# Mutating a nanobody against a bacterial nucleotidyltransferase domain

The nanobody covers a largely helical surface of a bacterial nucleotidyltransferase domain-containing protein. Two stretches of the target form this site, mixing exposed glutamates with nonpolar side chains.

Target sequence: MRFGLSETEYEFITETIVKPLAAHGATVWCFGSRARGNNLRFSDLDLMVDAPADLQSQLDELAEQLVESNFPYKVDVVQLRNFAKAYLENFYRERVLWDSGLKSEKSQP

Starting nanobody: EVQLVESGGGLVQTGDSLRLSCAASGSTSTPYSMAWFRQAPGKQRELVARVFSSGKIFYADFAKVRFTISRDTAKQTVYLQMSSLRPEDTAVYYCAVYIDLRQYWGQGTQVTVSS

Predicted starting complex, target first:
Amino acid sequence: MRFGLSETEYEFITETIVKPLAAHGATVWCFGSRARGNNLRFSDLDLMVDAPADLQSQLDELAEQLVESNFPYKVDVVQLRNFAKAYLENFYRERVLWDSGLKSEKSQP
Amino acid sequence: EVQLVESGGGLVQTGDSLRLSCAASGSTSTPYSMAWFRQAPGKQRELVARVFSSGKIFYADFAKVRFTISRDTAKQTVYLQMSSLRPEDTAVYYCAVYIDLRQYWGQGTQVTVSS
Repeated sequence: MRFGLSETEYEFITETIVKPLAAHGATVWCFGSRARGNNLRFSDLDLMVDAPADLQSQLDELAEQLVESNFPYKVDVVQLRNFAKAYLENFYRERVLWDSGLKSEKSQP
Repeated sequence: EVQLVESGGGLVQTGDSLRLSCAASGSTSTPYSMAWFRQAPGKQRELVARVFSSGKIFYADFAKVRFTISRDTAKQTVYLQMSSLRPEDTAVYYCAVYIDLRQYWGQGTQVTVSS
């Protein structure tokens, strides 16, 4: 199970958050316990967004969509530009890329 | 300049079916996703179903059996077919579309299911 999520949960996050952000030039990483593989069953899902523009209002809207969708875990979506400097070393050490699946070029034989 | 026009709500009896429609218009490209939400009196708005441009669909647990979301990409229209309606389905149903990292909302259509 990727990031301690079921296949349906993983696909929901991929379609709802990661693909739209990647289509707008962002990179999305998982961090925290779900990236380390030592999460509890209902641990938060911690996502980092690295984007060329400030997307805070868009991310706030996405967070509201997730609450309204009854996703079973809290999803914390933060931007790298706003992340506290004291925690950056741990983030870089533990981060795992969330593959968007938006390969636009020959990814098939 | 995205505009959403919802239709199909109304007063029905327990056990009836209803089909909601929502057409998206404006100069925008195809929405990344189209969705239905509902808000019952005294409750928070909740997702009913969402369909993505990839064709993937997600349903809330209460909707999985009785509701079907579909879309017509040529018309940029999303539908919600509701079957076996119950009084607890009484709510304002909202269409939403997700374009360019922003979600746009319709004004809502009332569905009332009497005993």

Numbering is sequential along each chain, without an antibody numbering scheme. All structures and effects on binding are plausible estimates from computation, and none has been measured.

Initially, the nanobody's CDR2 loop lies along the target's Thr8 to Thr16, CDR1 touches Pro20, and CDR3 reaches across Pro20 to His24 and Leu55 to Gln65. Framework residues meet the target's Glu68 and Ser69. Each mutant is made from, and compared with, the best design so far, called the parent.

## F58W

Owing to F58W, the complex is predicted to strengthen. Phe58 in CDR2 packs against the target's Thr8, Glu11 and Phe12; tryptophan gives up Glu11 but reaches Phe71, plausibly because its ring is larger. The nanobody's Phe52 also gains contact with target Phe12, and its Arg102 forms a salt bridge with Glu61. This mutant becomes the parent.

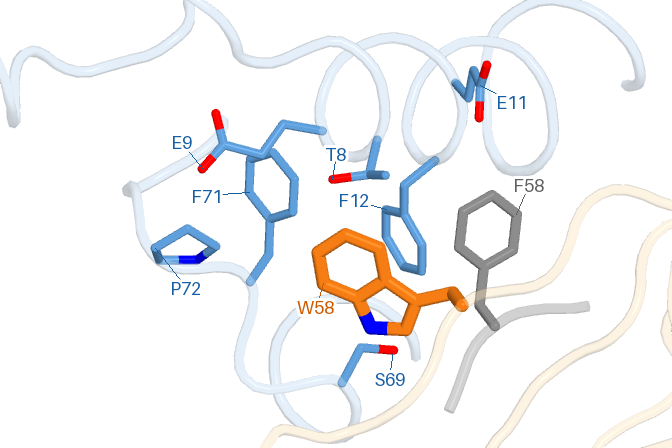
F58W beside the target's Thr8, Phe12 and Phe71, with the old side chain gray, the new one orange and target residues blue. These views use one predicted model apiece and draw its polar contacts as dashes; a bond that most other predictions lack is treated as absent in the text.

## Y98F

The Y98F mutant is predicted to bind the target far worse. Tyr98 in CDR3 rests against the target's Pro20, Leu62 and Gln65, whereas the mutant has no reliable modelled pose. Only a hydroxyl is removed, and it makes no evident hydrogen bond to the target, so the contacts leave the loss unexplained. Tyr98 stays.

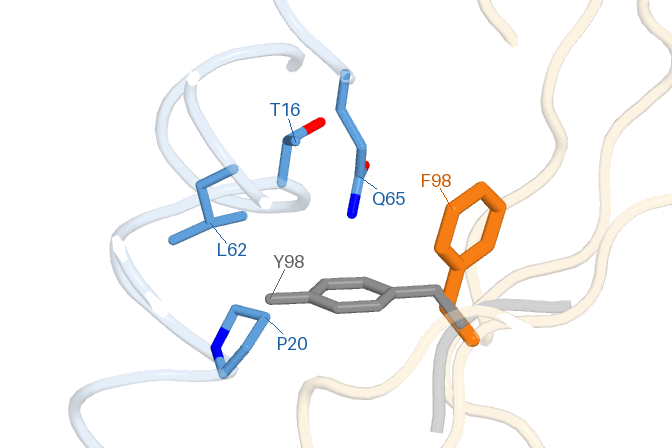
Y98F overlaid on the parent's pose, near the target's Pro20, Leu62 and Gln65.

## Y32W, K56R and Y98F

Here Y32W, K56R and Y98F lower predicted binding, and the mutant's placement is uncertain. In the parent, Tyr32 in CDR1 touches the target's Pro20 and Ala23 and hydrogen-bonds to His24, while Lys56 in CDR2 forms a salt bridge with Glu15. Tryptophan removes the hydroxyl and arginine keeps the charge, but their effects cannot be separated from that of Y98F. The parent is retained.

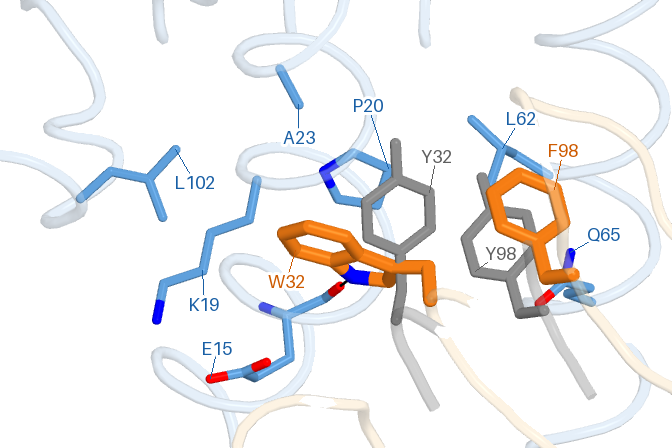
Y32W and Y98F near the target's Pro20, Ala23, Leu62 and Gln65.

## S54N, K56D and Y98Q

With S54N, K56D and Y98Q, predicted affinity for the target decreases sharply, and no convincing pose emerges. The parent's Ser54 and Lys56 both engage the target's Glu15, through a hydrogen bond and a salt bridge respectively. Aspartate may repel that glutamate, and glutamine removes the ring at position 98, but no single cause is isolated. All three mutations are dropped.

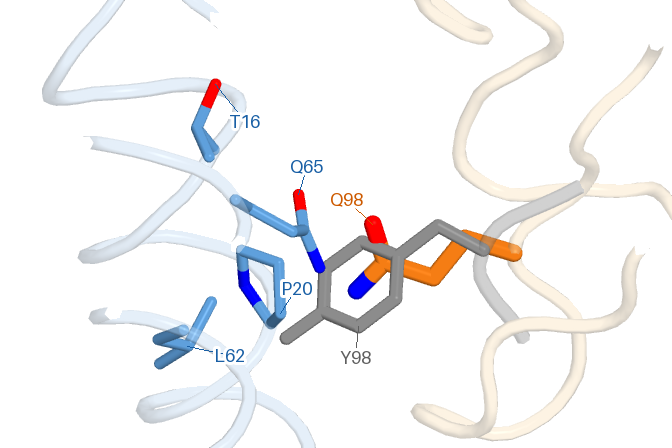
Y98Q overlaid on the parent's pose, near the target's Thr16, Pro20, Leu62 and Gln65.

## Y32D, W58F and Q103T

Owing to Y32D, W58F and Q103T together, the modelled complex strengthens. In CDR3, Gln103 merely packs against the target's Gln65, whereas Thr103 hydrogen-bonds to it and makes a backbone hydrogen bond with Glu61. Asp32 keeps only the contact with Pro20, and the restored Phe58 holds Thr8 and Phe12 but not Phe71. The new hydrogen bonds may outweigh these losses, although credit belongs to the set. This mutant becomes the parent.

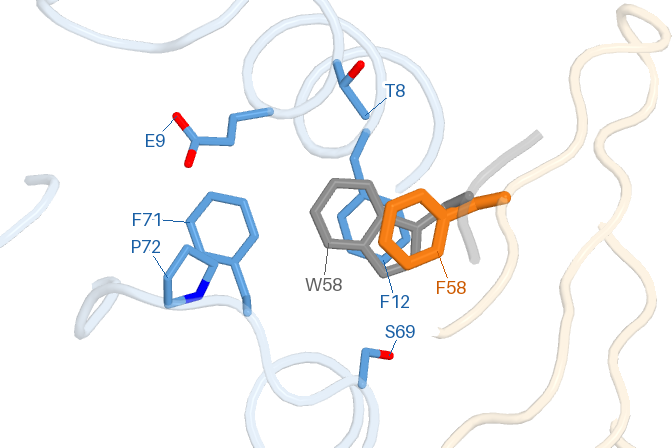
W58F beside the target's Thr8, Phe12 and Phe71.

## K56F and Y98F

The mutant carrying K56F and Y98F is predicted to bind the target better. Phe56 gives up lysine's salt bridge to the target's Glu15 and packs against Glu11, Phe12 and Glu15. A ring can cover both Phe12 and the nonpolar stems of the glutamates, which may be worth more than an exposed charge pair.

At position 98, contact shifts from the target's Pro20 to Gln65. The nanobody's Thr103 gains a hydrogen bond to Glu61, while its Asp32 loses Pro20 and its Leu101 loses Leu55. Y98F, costly earlier, is thus tolerated in this background. Both mutations are carried forward.

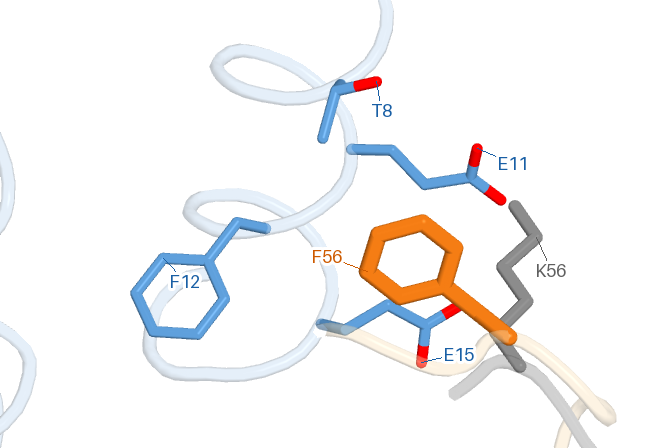
K56F beside the target's Thr8, Glu11, Phe12 and Glu15.

## D32Y, F52V and F56K

Here D32Y, F52V and F56K greatly lower predicted binding, leaving no dependable pose. The parent's Asp32 has no lasting target contact, but its Phe52 covers the target's Phe12, Glu15 and Thr16, next to Phe56. Removing both CDR2 rings probably strips much of the packing around Phe12. The parent stands.

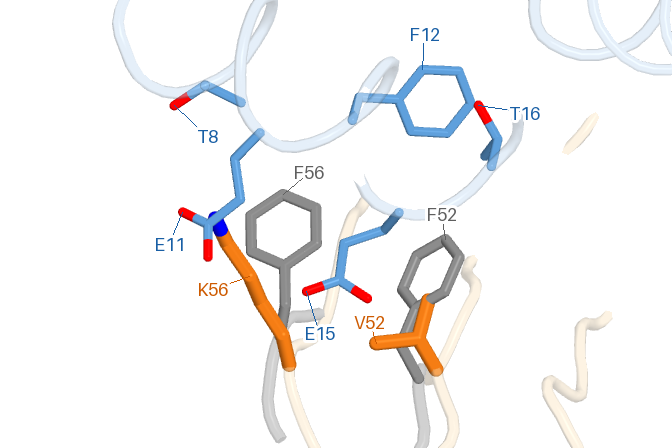
F56K and F52V overlaid on the parent's pose, near the target's Glu11, Phe12, Glu15 and Thr16.

## R50Q, F52T and L101N

With R50Q, F52T and L101N, computed affinity decreases steeply, and the nanobody cannot be placed with confidence. In the parent, Arg50 in CDR2 hydrogen-bonds to the target's Gln65, and Leu101 in CDR3 nestles among Pro20, Leu21, His24, Gln58 and Leu62. Polar replacements for Leu101 and Phe52 would be expected to weaken two hydrophobic contacts at once, though each mutation's share is unknown. None is kept.

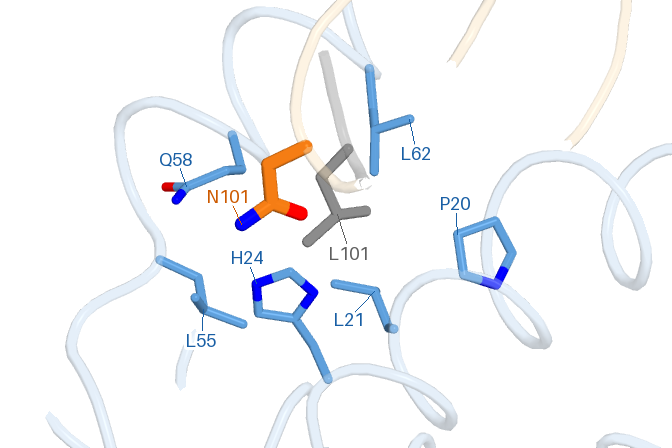
L101N overlaid on the parent's pose, among the target's Pro20, Leu21, His24, Gln58 and Leu62.

## F52W, S54R and F58V

Owing to F52W, S54R and F58V, the complex is predicted to weaken greatly, with no trustworthy pose. All three alter CDR2. Tryptophan may crowd the space Phe52 fills, arginine replaces Ser54's short hydrogen-bonding link to target Glu15, and valine may fall short of Thr8 and Phe12. Any of these could contribute, and the parent remains.

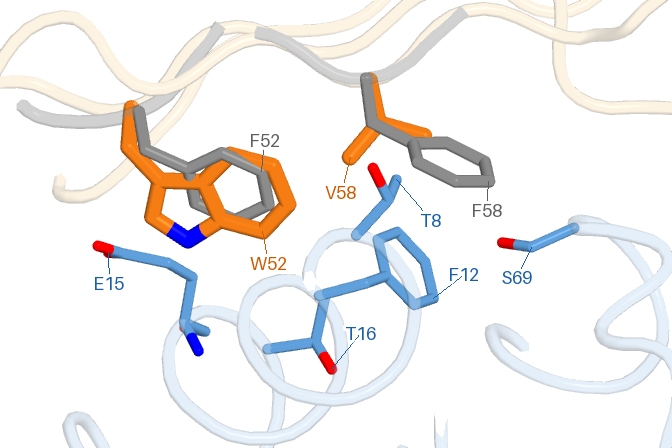
F52W and F58V overlaid on the parent's pose, near the target's Thr8, Phe12, Glu15 and Thr16.

## D32Y and F56K

The mutant with D32Y and F56K is predicted to bind far worse. Neither residue at position 32 touches the target steadily. Lys56 restores the salt bridge with the target's Glu15 but loses the packing on Glu11 and Phe12, and the nanobody's Thr103 loses a hydrogen bond to Glu61. This suggests that charge pairing is a poor substitute for the ring at position 56. Both reversions are discarded.

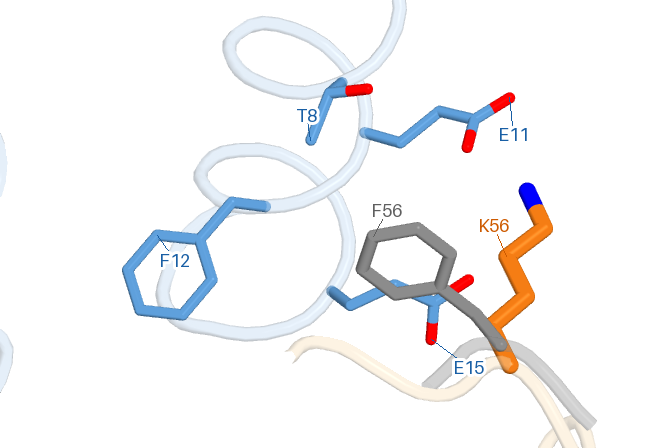
F56K beside the target's Glu11, Phe12 and Glu15.

## T30I, F56K and T103R

Here T30I, F56K and T103R lower modelled binding. Position 30 in CDR1 has no stable target contact before or after. Lys56 pairs with the target's Glu11, and Arg103 replaces threonine's hydrogen bonds to Glu61 and Gln65 with salt bridges to Glu61 and Glu68.

Meanwhile, nanobody residues 52 and 56 both lose the target's Phe12, and Phe58 shifts from Thr8 toward Glu11 and Glu15. Three new salt bridges apparently fail to make up for the disturbed packing and hydrogen bonds. The parent is unchanged.

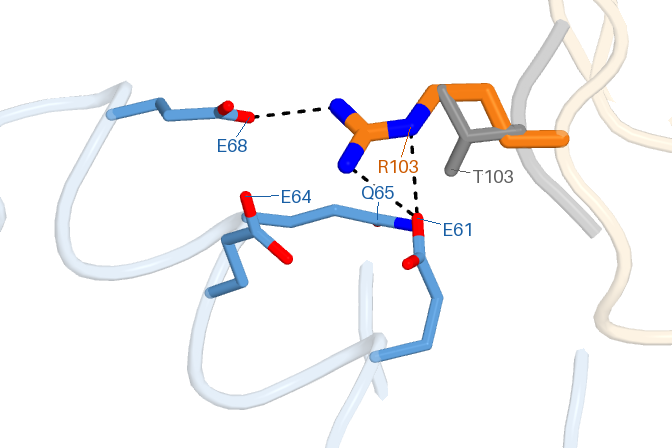
T103R beside the target's Glu61, Gln65 and Glu68.

## F52V

The F52V mutant's predicted affinity decreases sharply, and its pose is unresolved. This single mutation isolates the importance of Phe52. Valine is also hydrophobic, but it is short and branched, and presumably cannot span the target's Phe12, Glu15 and Thr16 as the ring does. Phe52 stays.

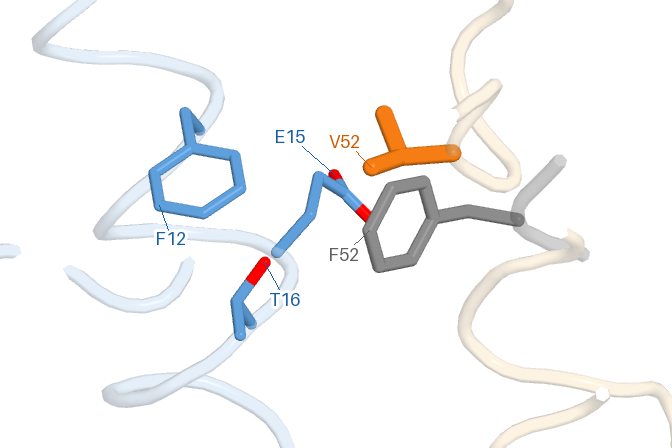
F52V beside the target's Phe12, Glu15 and Thr16.

## D100N

With D100N, the modelled complex holds about as well as before. Asp100 in CDR3 only grazes the target's His24, while asparagine packs against it. The two side chains are similar in size, and the negative charge seems to matter little here. With no clear gain, Asp100 is retained.

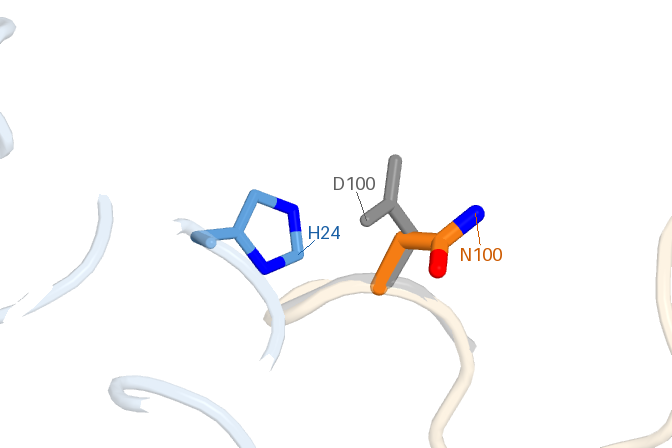
D100N beside the target's His24.

## F56K, L101T and T103Y

The mutant combining F56K, L101T and T103Y is predicted to bind far worse and has no credible pose. Besides losing the ring at position 56, it places a smaller, more polar residue against the target's Leu21 and Leu62, and a bulky one where Thr103 bonds to Glu61 and Gln65. Each change could be harmful, and all are set aside.

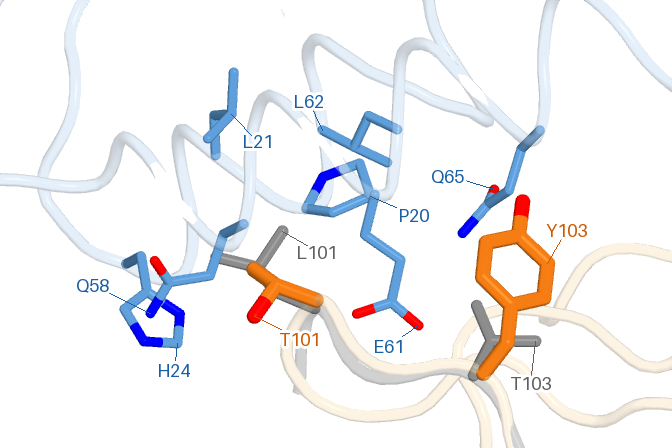
L101T and T103Y overlaid on the parent's pose, near the target's Leu21, Glu61, Leu62 and Gln65.

## L101M

Here L101M raises predicted binding. Methionine keeps leucine's contacts with the target's Pro20, Leu21, His24, Gln58 and Leu62, and adds a backbone hydrogen bond to Gln65. Its flexible, unbranched side chain may let CDR3 settle differently while still filling this pocket.

Elsewhere on the nanobody, Trp105 gains packing on the target's Glu68 as Arg45 loses it. Arg50's hydrogen bond to Gln65 and Thr103's backbone bond to Glu61 also disappear. This mutant becomes the parent.

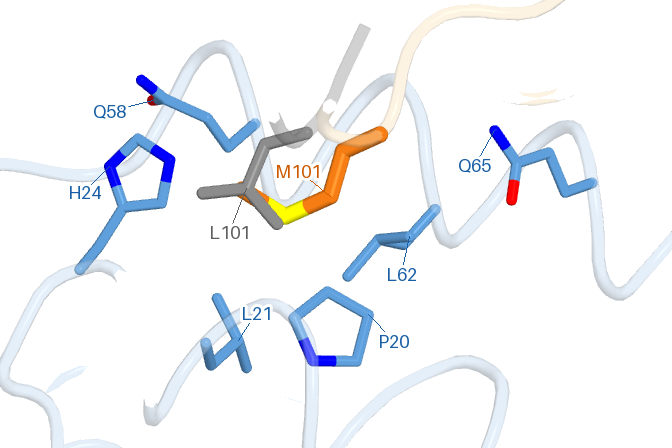
L101M among the target's Pro20, Leu21, His24, Gln58, Leu62 and Gln65.

## S54A and F58N

With S54A and F58N, expected affinity decreases greatly, and no pose is well supported. Alanine lacks the hydroxyl that Ser54 offers to the target's Glu15, and asparagine lacks the ring that Phe58 lays on Thr8 and Phe12. Either loss could loosen CDR2. Neither mutation is kept.

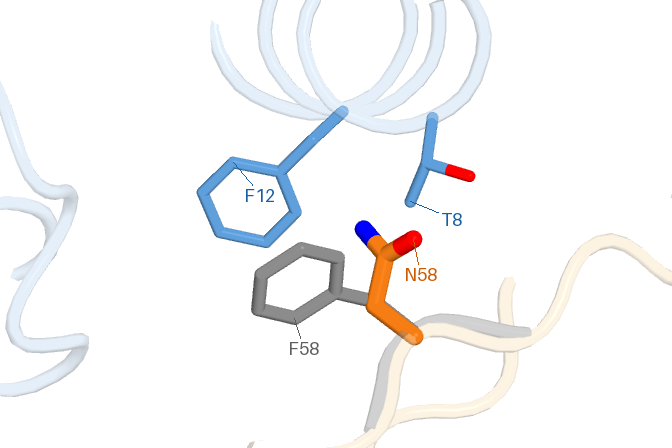
F58N overlaid on the parent's pose, near the target's Thr8 and Phe12.

## F56R, M101L and T103L

Owing to F56R, M101L and T103L, the computed complex weakens markedly, and its arrangement is uncertain. Arginine replaces the ring beside the target's Phe12, Leu101 undoes the preceding gain, and Leu103 lacks threonine's hydroxyl for bonding to Glu61 and Gln65. These effects cannot be separated, and the parent is kept.

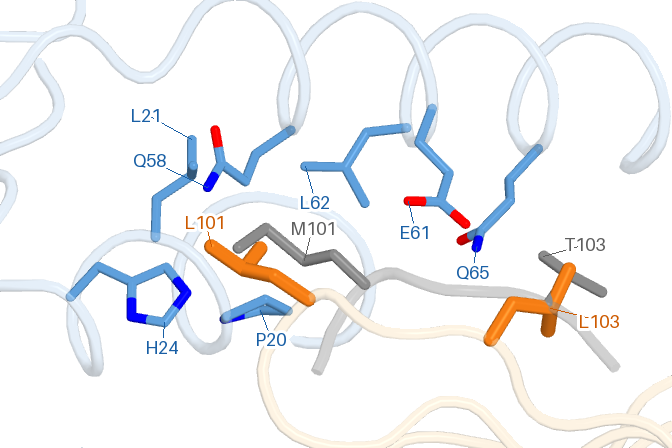
M101L and T103L near the target's Pro20, Leu21, Glu61, Leu62 and Gln65.

## F56Y

The F56Y mutant is predicted to bind the target far worse. Tyrosine still packs on the target's Glu11 and Glu15 but loses Phe12. The added hydroxyl may displace the ring or be costly to bury, suggesting that an aromatic side chain alone is not enough here. Phe56 stays.

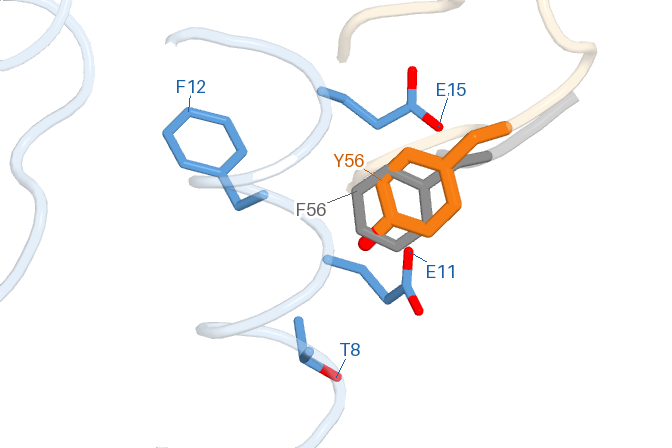
F56Y beside the target's Glu11, Phe12 and Glu15.

## The resulting design

The best design overall is the parent produced by L101M. It differs from the starting nanobody by Y32D, K56F, Y98F, L101M and Q103T, has a confidently modelled interface, and is predicted to bind far better.

Final nanobody: EVQLVESGGGLVQTGDSLRLSCAASGSTSTPDSMAWFRQAPGKQRELVARVFSSGFIFYADFAKVRFTISRDTAKQTVYLQMSSLRPEDTAVYYCAVFIDMRTYWGQGTQVTVSS

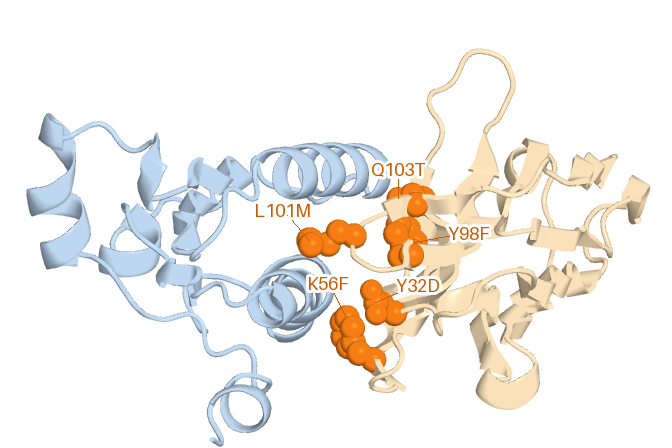
The whole final complex, with the target pale blue, the nanobody pale orange and side chains that differ from the start as orange spheres.

## What this target wants from a binder

The predictions favor rings around the target's Phe12: phenylalanine at nanobody positions 52 and 56, and phenylalanine or tryptophan at 58. Ser54 adds a hydrogen bond to target Glu15, although its role is never tested alone.

In CDR3, they favor a hydrophobic residue at 101, methionine over leucine, against the target's Pro20, Leu21, His24, Gln58 and Leu62. A small polar threonine at 103 appears to suit Glu61 and Gln65. The choice between phenylalanine and tyrosine at 98 depends on the background, while 100 accepts aspartate or asparagine beside His24. The unmutated framework residues Phe37, Arg45, Leu47 and Trp105 hold the target's Glu68 and Ser69 through packing, a salt bridge and a backbone hydrogen bond.

The predictions disfavor valine at 52 and tyrosine at 56 and, on evidence from combined mutations, small or polar residues at 58 and 101. Although this surface is rich in glutamate, they also argue against trading close packing for salt bridges.